Client: The target is a bacterial protein annotated as a putative death on curing protein. What is its binding site like?

Consultant: It is mostly helical, with a hydrophobic patch bordered by charged side chains, a short strand and loops. All structures and binding outcomes here are computed predictions, not measurements.

Client: Here is the target sequence: MTTPVWINEQDVLAIHERLIFLHGGASGIRDRNLLKSALARPLNFSVYDQQSDIFLLAATYTSGILQNHPFVDGNKRTGFVIGVLFLELNGYKFIANEEDSAQAIISLAEGSLDELGFRLFIEHNSIAT

And the starting design, a 63-residue minibinder: MSKRNYDPDDDEDLIHLFKDLIEAGARPMIVIGLVYLAQNRPPKIRRKIVKVLKKLLEELEAQ

Folding the sequences together gives this model.
């Protein structure tokens, strides 16, 4: 795997603000350390897990933000968008429709779909570019 | 309809590309993120992102 183009904390903060502007909700971050911890996960997987791939890394961006809940509002939306952006920066196009994407995100947030299941959802709905 | 020579190093062309993508039916949340990232990356990565955006526009306009 070539070196990924990473999404950093400043990127996520700026994108979250834009998503709140587009869709509404309360702005602001509850705990920057929870965001930092969420963003460390894909980096750690890339170093320590020989079976990590772009789909798993994208999934860990999304699940980390959802699980850690670092923002006042927009955690599901931000988590989903950041994962897709990482995927699309790194050689894939995400093609799931809005309804399937929403259901997968809800299932991930509720715990009925785990992170590896979400990785499979991403892989199934991605095409190489 | 669309401008085909978006200069990746020109911020006005990036805004134009964003507008053209939205008019073609692209998902606003994804496009706004990609444009932000393009504006905040070194030129090599920015050009890669702009190439992705141009290809997306071509695909949407071919529908």
């Amino acid at each position: 795997m070539t070196t990924p183009v990473w999404i950093n904390e400043q990127d996520v903060l700026a994108i979250h603000e834009r998503l709140i502007f587009l869709h509404g909700g309360a702005s602001g971050i509850r705990d920057r350390n929870l965001l930092k911890s969420a963003l460390a996960r894909p980096l750690n997987f890339s170093v320590y897990d020989q079976q990590s791939d772009i789909f798993l890394l994208a999934a860990t961006y999304t699940s980390g933000i959802l699980q850690n809940h670092p923002f006042v509002d927009g955690n599901k939306r931000t988590g989903f968008v950041i994962g897709v952006l990482f995927l699309e920066l790194n050689g894939y196009k995400f093609i799931a429709n809005e309804e399937d994407s929403a259901q997968a995100i809800i299932s991930l947030a509720e715990g009925s779909l785990d992170e590896l299941g979400f990785r499979l959802f991403i892989e199934h709905n991605s095409i190489a570019t | 309809m669309s401008k085909r020579n978006y200069d990746p190093d020109d911020d006005e062309d990036l805004i134009h590309l964003f507008k053209d993508l939205i008019e073609a039916g692209a998902r606003p949340m994804i496009v706004i993120g990609l444009v932000y990232l393009a504006q905040n990356r070194p030129p090599k990565i920015r050009r890669k992102i702009v190439k992705v955006l141009k290809k997306l526009l071509e695909e949407l306009e071919a529908q």

Taking the best design so far as the reference, how should the binder variant R41Q rank against it?

Consultant: Far below the reference in predicted binding. Arg41, in a binder loop, forms a salt bridge with target Asp11 and a hydrogen bond to the backbone of target Trp6. With glutamine, no reliable bound arrangement emerges. A shorter, neutral side chain probably cannot replace that anchor.

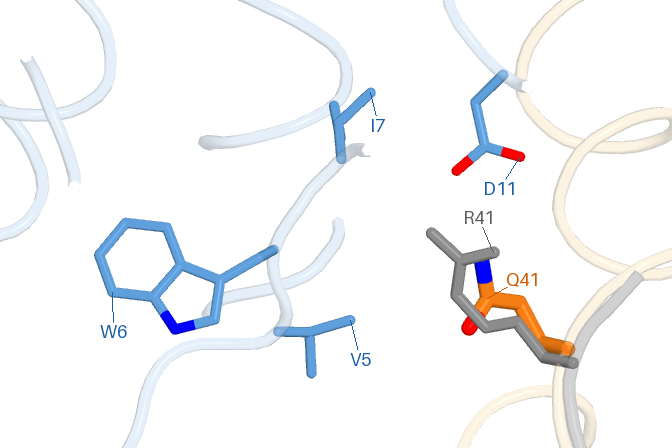
R41Q near target Trp6 and Asp11, with the old side chain gray, the new one orange and target residues blue. Only one of the repeated predictions is pictured each time, with dashes for its possible hydrogen bonds; some don't hold up in repeat predictions, and the text doesn't count them.

Client: Is F18Q good or bad for binding?

Consultant: Very good, the prediction says, and it becomes the reference. Neither phenylalanine nor glutamine at this position in the binder's first helix keeps steady contact with the target. Elsewhere, binder Met29 loses touch with target Arg77, and binder Ile32 with target Arg18 and Leu22. The contacts do not explain the gain.

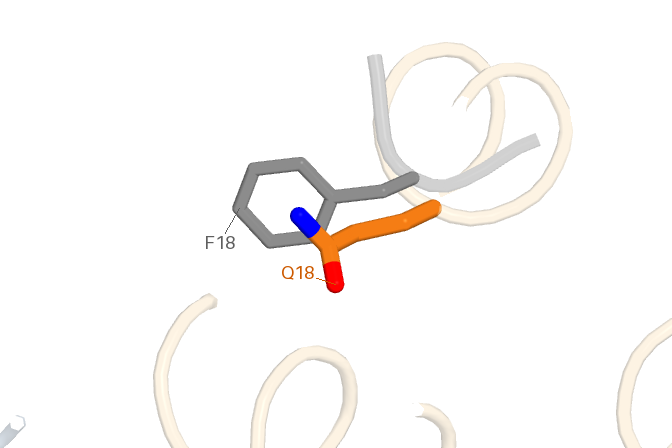
F18Q, with no target residue close enough to be drawn.

Client: How would you summarise the binding consequence of G33D?

Consultant: Greatly reduced binding is predicted. Gly33, in the binder's second helix, just grazes target Leu85, and the aspartate variant cannot be placed with confidence. The helix probably lies too close to this hydrophobic surface to admit a side chain, especially a charged one.

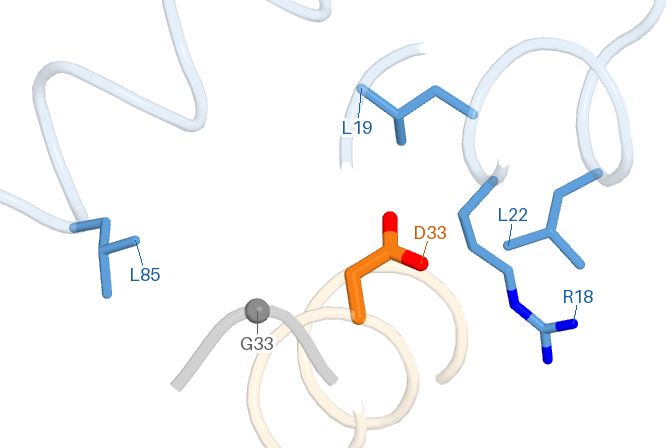
G33D with target Arg18, Leu19, Leu22 and Leu85.

Client: Where does R41Y rank against the reference?

Consultant: Far below it, as modelled. The reference's Arg41 holds target Asp11 and the Trp6 backbone, whereas tyrosine leaves the binder without a convincing docked position. This version of the binder appears to depend on the arginine's salt bridge.

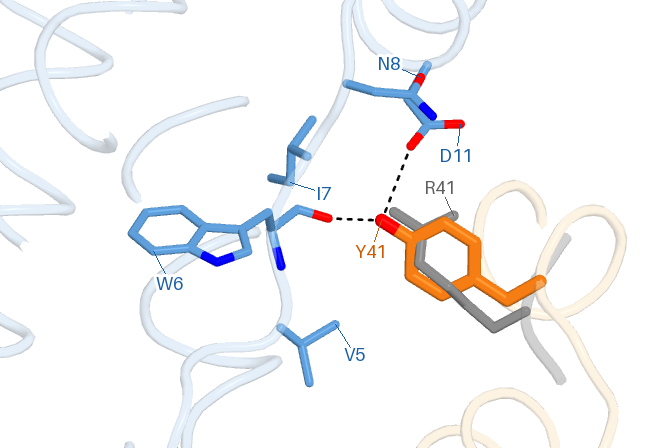
R41Y beside target Val5, Trp6 and Asp11.

Client: Good or bad for binding: M29E?

Consultant: Good, by a large predicted margin, so the reference is now F18Q+M29E. Met29, in the binder's second helix, rests against target Arg18, Leu19 and Leu22. Glutamate instead lies along target Leu19, His23 and Val81 and forms a salt bridge with Arg77, while binder Ile32 regains target Arg18. Glutamate plausibly suits this spot because its carbon stem can pack while its tip pairs with a positive charge.

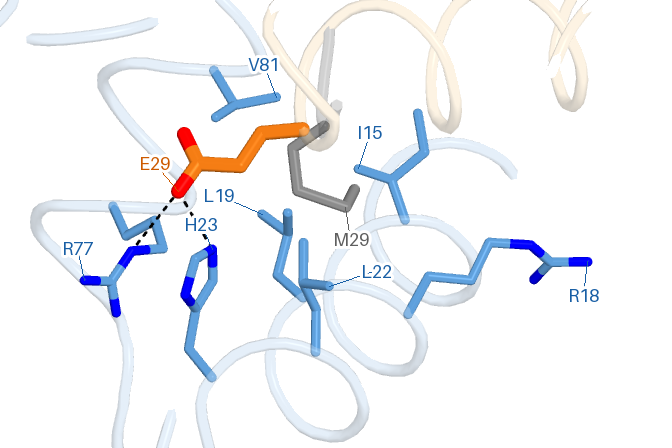
M29E among target Leu19, Leu22, His23, Arg77 and Val81.

Client: What is the consequence of R41Y on this new reference?

Consultant: Essentially unaltered binding is expected, and Arg41 stays. Tyrosine keeps the hydrogen bond to the target's Trp6 backbone, replaces the salt bridge to Asp11 with a hydrogen bond, and leans on Val5 and Asp11. Binder Arg27 also gains a hydrogen bond to target Ser101. Only M29E separates this variant from the earlier R41Y, suggesting that an anchor at one end of the interface makes the other end more forgiving.

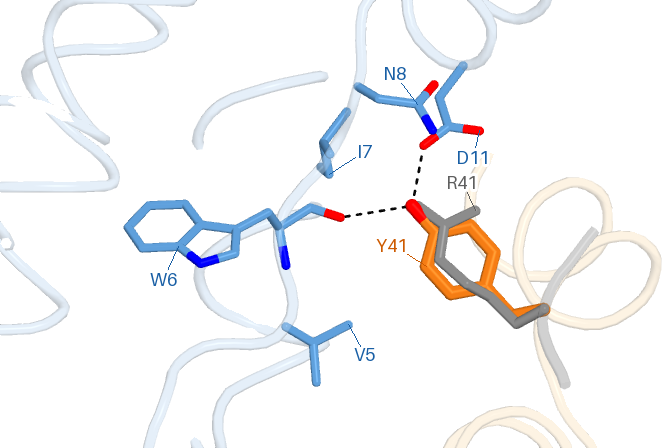
R41Y with target Val5, Trp6, Ile7, Asn8 and Asp11.

Client: How should Y36A be ranked?

Consultant: Far below the reference, by prediction. Tyr36, on the binder's second helix, spreads across target Asp11, Ala14, Ile15 and Arg18, while alanine reaches only Arg18. Binder Gln39 gains a hydrogen bond to target Arg18, and binder Lys48 meets target Val5, but these apparently cannot make up for the ring's broad coverage.

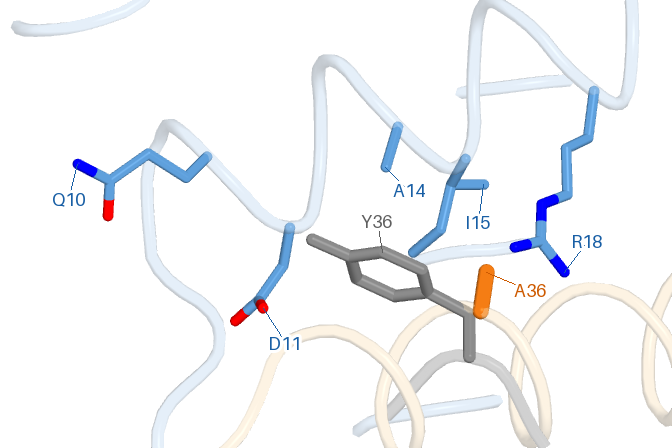
Y36A against target Asp11, Ala14, Ile15 and Arg18.

Client: Is V52K good or bad for binding?

Consultant: Good: predicted binding improves, and the mutation joins the reference. Val52, in the binder's third helix, has no lasting contact with the target. The longer lysine lies against target Glu88, forms a salt bridge with it and donates a hydrogen bond to the Tyr92 backbone. Binder Pro28 also picks up target Leu22. The added reach seems to extend the interface to this polar edge.

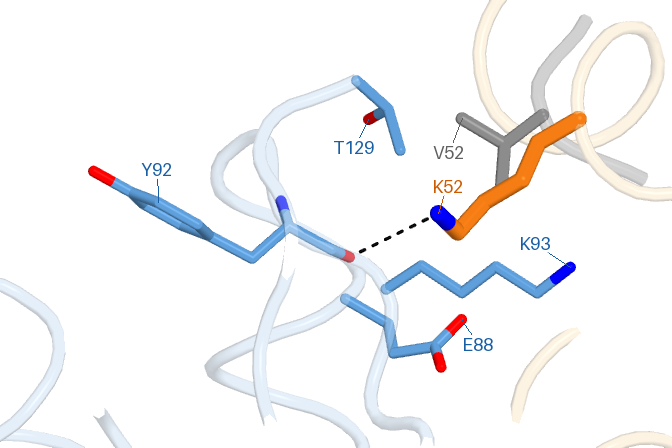
V52K near target Glu88, Tyr92, Lys93 and Thr129.

Client: Can you sum up what G33Y does to binding?

Consultant: It sharply reduces computed binding. Binder Gly33 only brushes target Ile15 and Leu85, and tyrosine yields no trustworthy complex. Since both an acid and an aromatic ring fare badly here, lack of room is a likelier cause than charge alone.

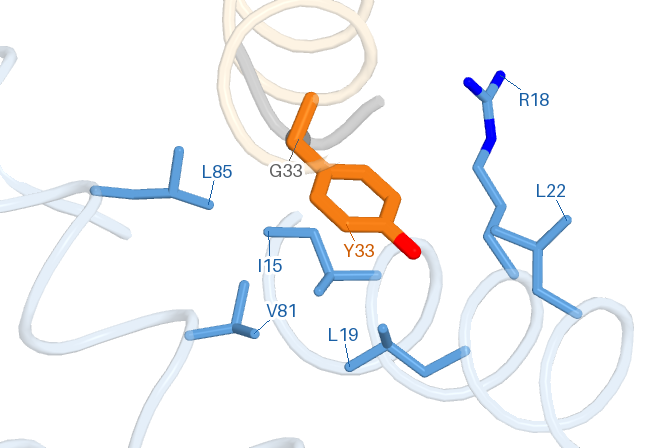
G33Y amid target Ile15, Leu19, Val81 and Leu85.

Client: Where would you place K52F?

Consultant: Level with the reference in the predictions, so Lys52 stays. Phenylalanine gives up the salt bridge to target Glu88 and the hydrogen bond to Tyr92, but settles against Glu88, Lys93 and Thr129. Wider packing may offset the lost polar bonds, which suggests that reaching this edge matters more than carrying a charge.

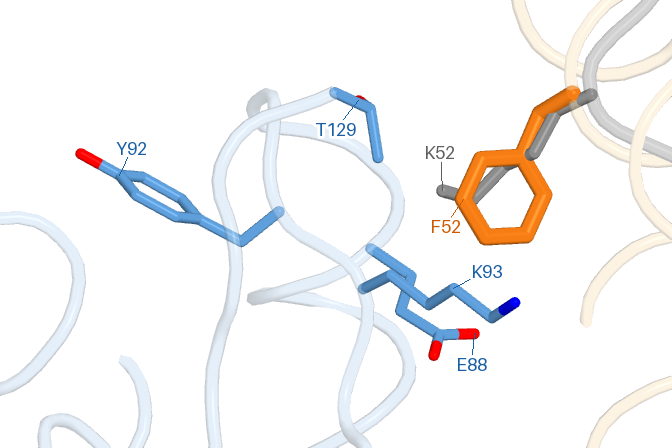
K52F alongside target Glu88, Tyr92, Lys93 and Thr129.

Client: Would R27L be good or bad?

Consultant: Neither, as modelled. Arg27, in a binder loop, hydrogen bonds to the backbone of target Ala96 and Asn97, and meets Glu98 through both packing and a salt bridge. Leucine keeps only the packing. Binder Ile30 also loses target Val81, and binder Ile32 loses target Leu22. The arginine's polar bonds may add little because they compete with water.

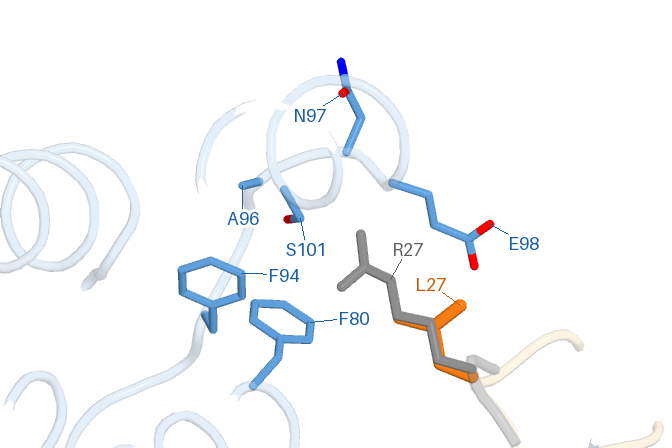
R27L near target Ala96, Asn97 and Glu98.

Client: And the binding consequence of R27G?

Consultant: Predicted binding is about unaltered. Glycine gives up all of the arginine's steady contacts with target Ala96, Asn97 and Glu98. Meanwhile, binder Glu29 gains packing against target Leu19 and His23 and a hydrogen bond to His23, which may compensate.

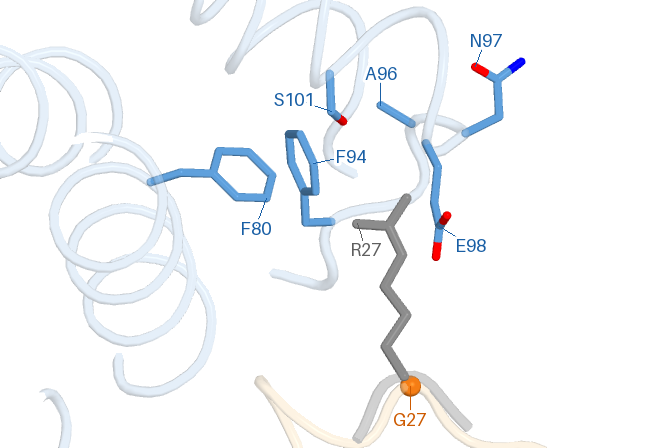
R27G with target Ala96, Asn97, Glu98 and Ser101.

Client: How does I32V rank?

Consultant: About even with the reference in computed binding, so Ile32 remains. Both side chains, on the binder's second helix, touch target Arg18 and Leu22, although the valine variant loses the contact between binder Pro28 and target Leu22. The smaller branched side chain seems sufficient.

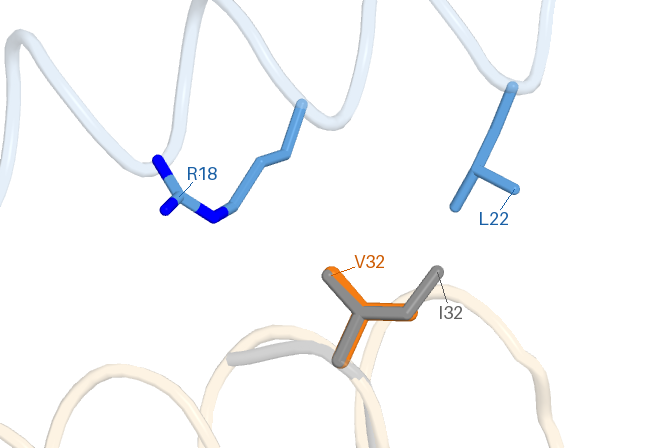
I32V next to target Arg18 and Leu22.

Client: Good or bad for binding: R27N?

Consultant: Neither, according to the prediction, and Arg27 is kept. Asparagine makes no steady contact to replace the arginine's hold on the target's Ala96 to Glu98 loop. Binder Glu29 gains target Leu19 and His23, while binder Pro28 and Ile30 lose target Leu22 and Val81, respectively. With leucine, glycine and asparagine all tolerated, this well-connected arginine looks dispensable.

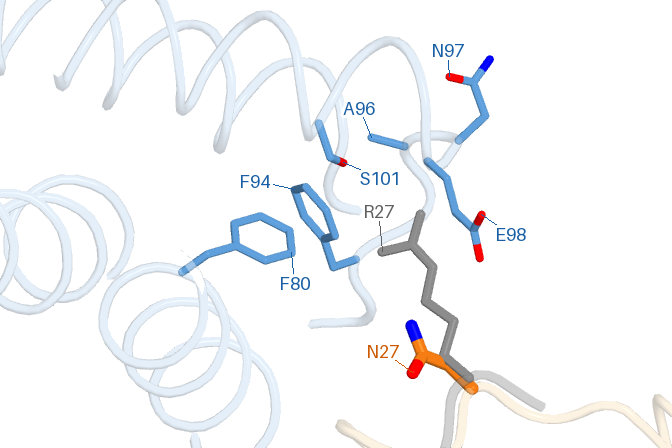
R27N beside target Ala96, Asn97 and Glu98.

Client: In brief, what does Y36D do to binding?

Consultant: Reduced binding is expected. Aspartate forms a salt bridge with target Arg18 and rests against it, but loses the tyrosine's contacts with target Asp11, Ala14 and Ile15. Binder Pro28 also parts from target Leu22. The charge pair seems only a partial substitute for the ring.

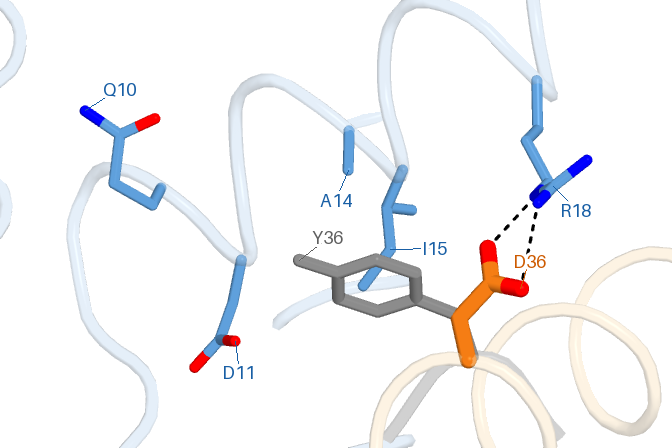
Y36D with target Asp11, Ala14, Ile15 and Arg18.

Client: How should Y36F rank against the reference?

Consultant: Level with it in predicted binding, so Tyr36 stays. Phenylalanine covers the same target residues, Asp11, Ala14, Ile15 and Arg18, and binder Arg27 gains a hydrogen bond to target Ser101. Set beside alanine and aspartate, this points to the ring as the useful part, with the hydroxyl optional.

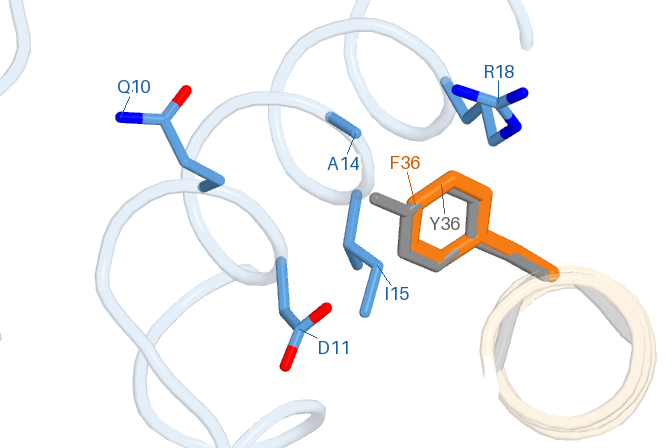
Y36F facing target Asp11, Ala14, Ile15 and Arg18.

Client: Which design is best overall?

Consultant: F18Q+M29E+V52K, which has a confidently modelled interface and is predicted to bind far better than the start. Its sequence is: MSKRNYDPDDDEDLIHLQKDLIEAGARPEIVIGLVYLAQNRPPKIRRKIVKKLKKLLEELEAQ

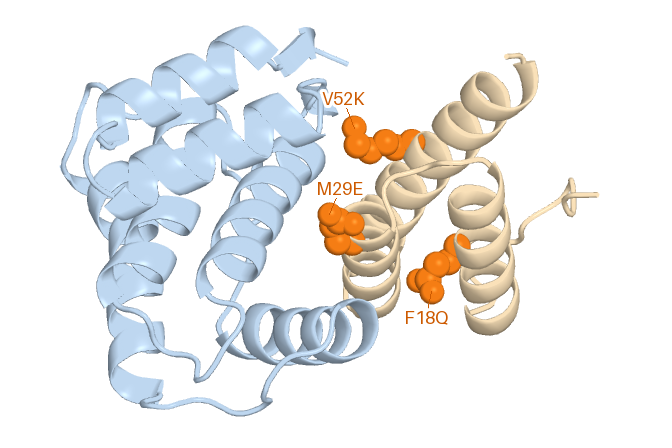
The whole final complex, with the target pale blue, the binder pale orange and the side chains changed by F18Q+M29E+V52K as orange spheres.

Client: So what does this target want from a binder?

Consultant: The predictions favor a helix lying close against the hydrophobic patch, with glycine at binder position 33, an aromatic ring at 36 across target Ala14 and Ile15, and glutamate at 29 facing target Arg77. Binder Ile30, Leu34 and Leu37 cover the patch around target Val81, Val84, Leu85 and Leu89, though no variant tests them.

At the edges, they favor arginine at binder position 41 for target Asp11, with tyrosine matching it only once Glu29 is present, and a side chain at 52 that reaches target Glu88, either lysine or phenylalanine. Glutamine is preferred to phenylalanine at binder position 18, for reasons the contacts leave open. Position 27 is permissive, and 32 accepts isoleucine or valine. The changes to avoid in the binder are adding bulk at 33, removing the ring at 36, and replacing Arg41 without Glu29 in place.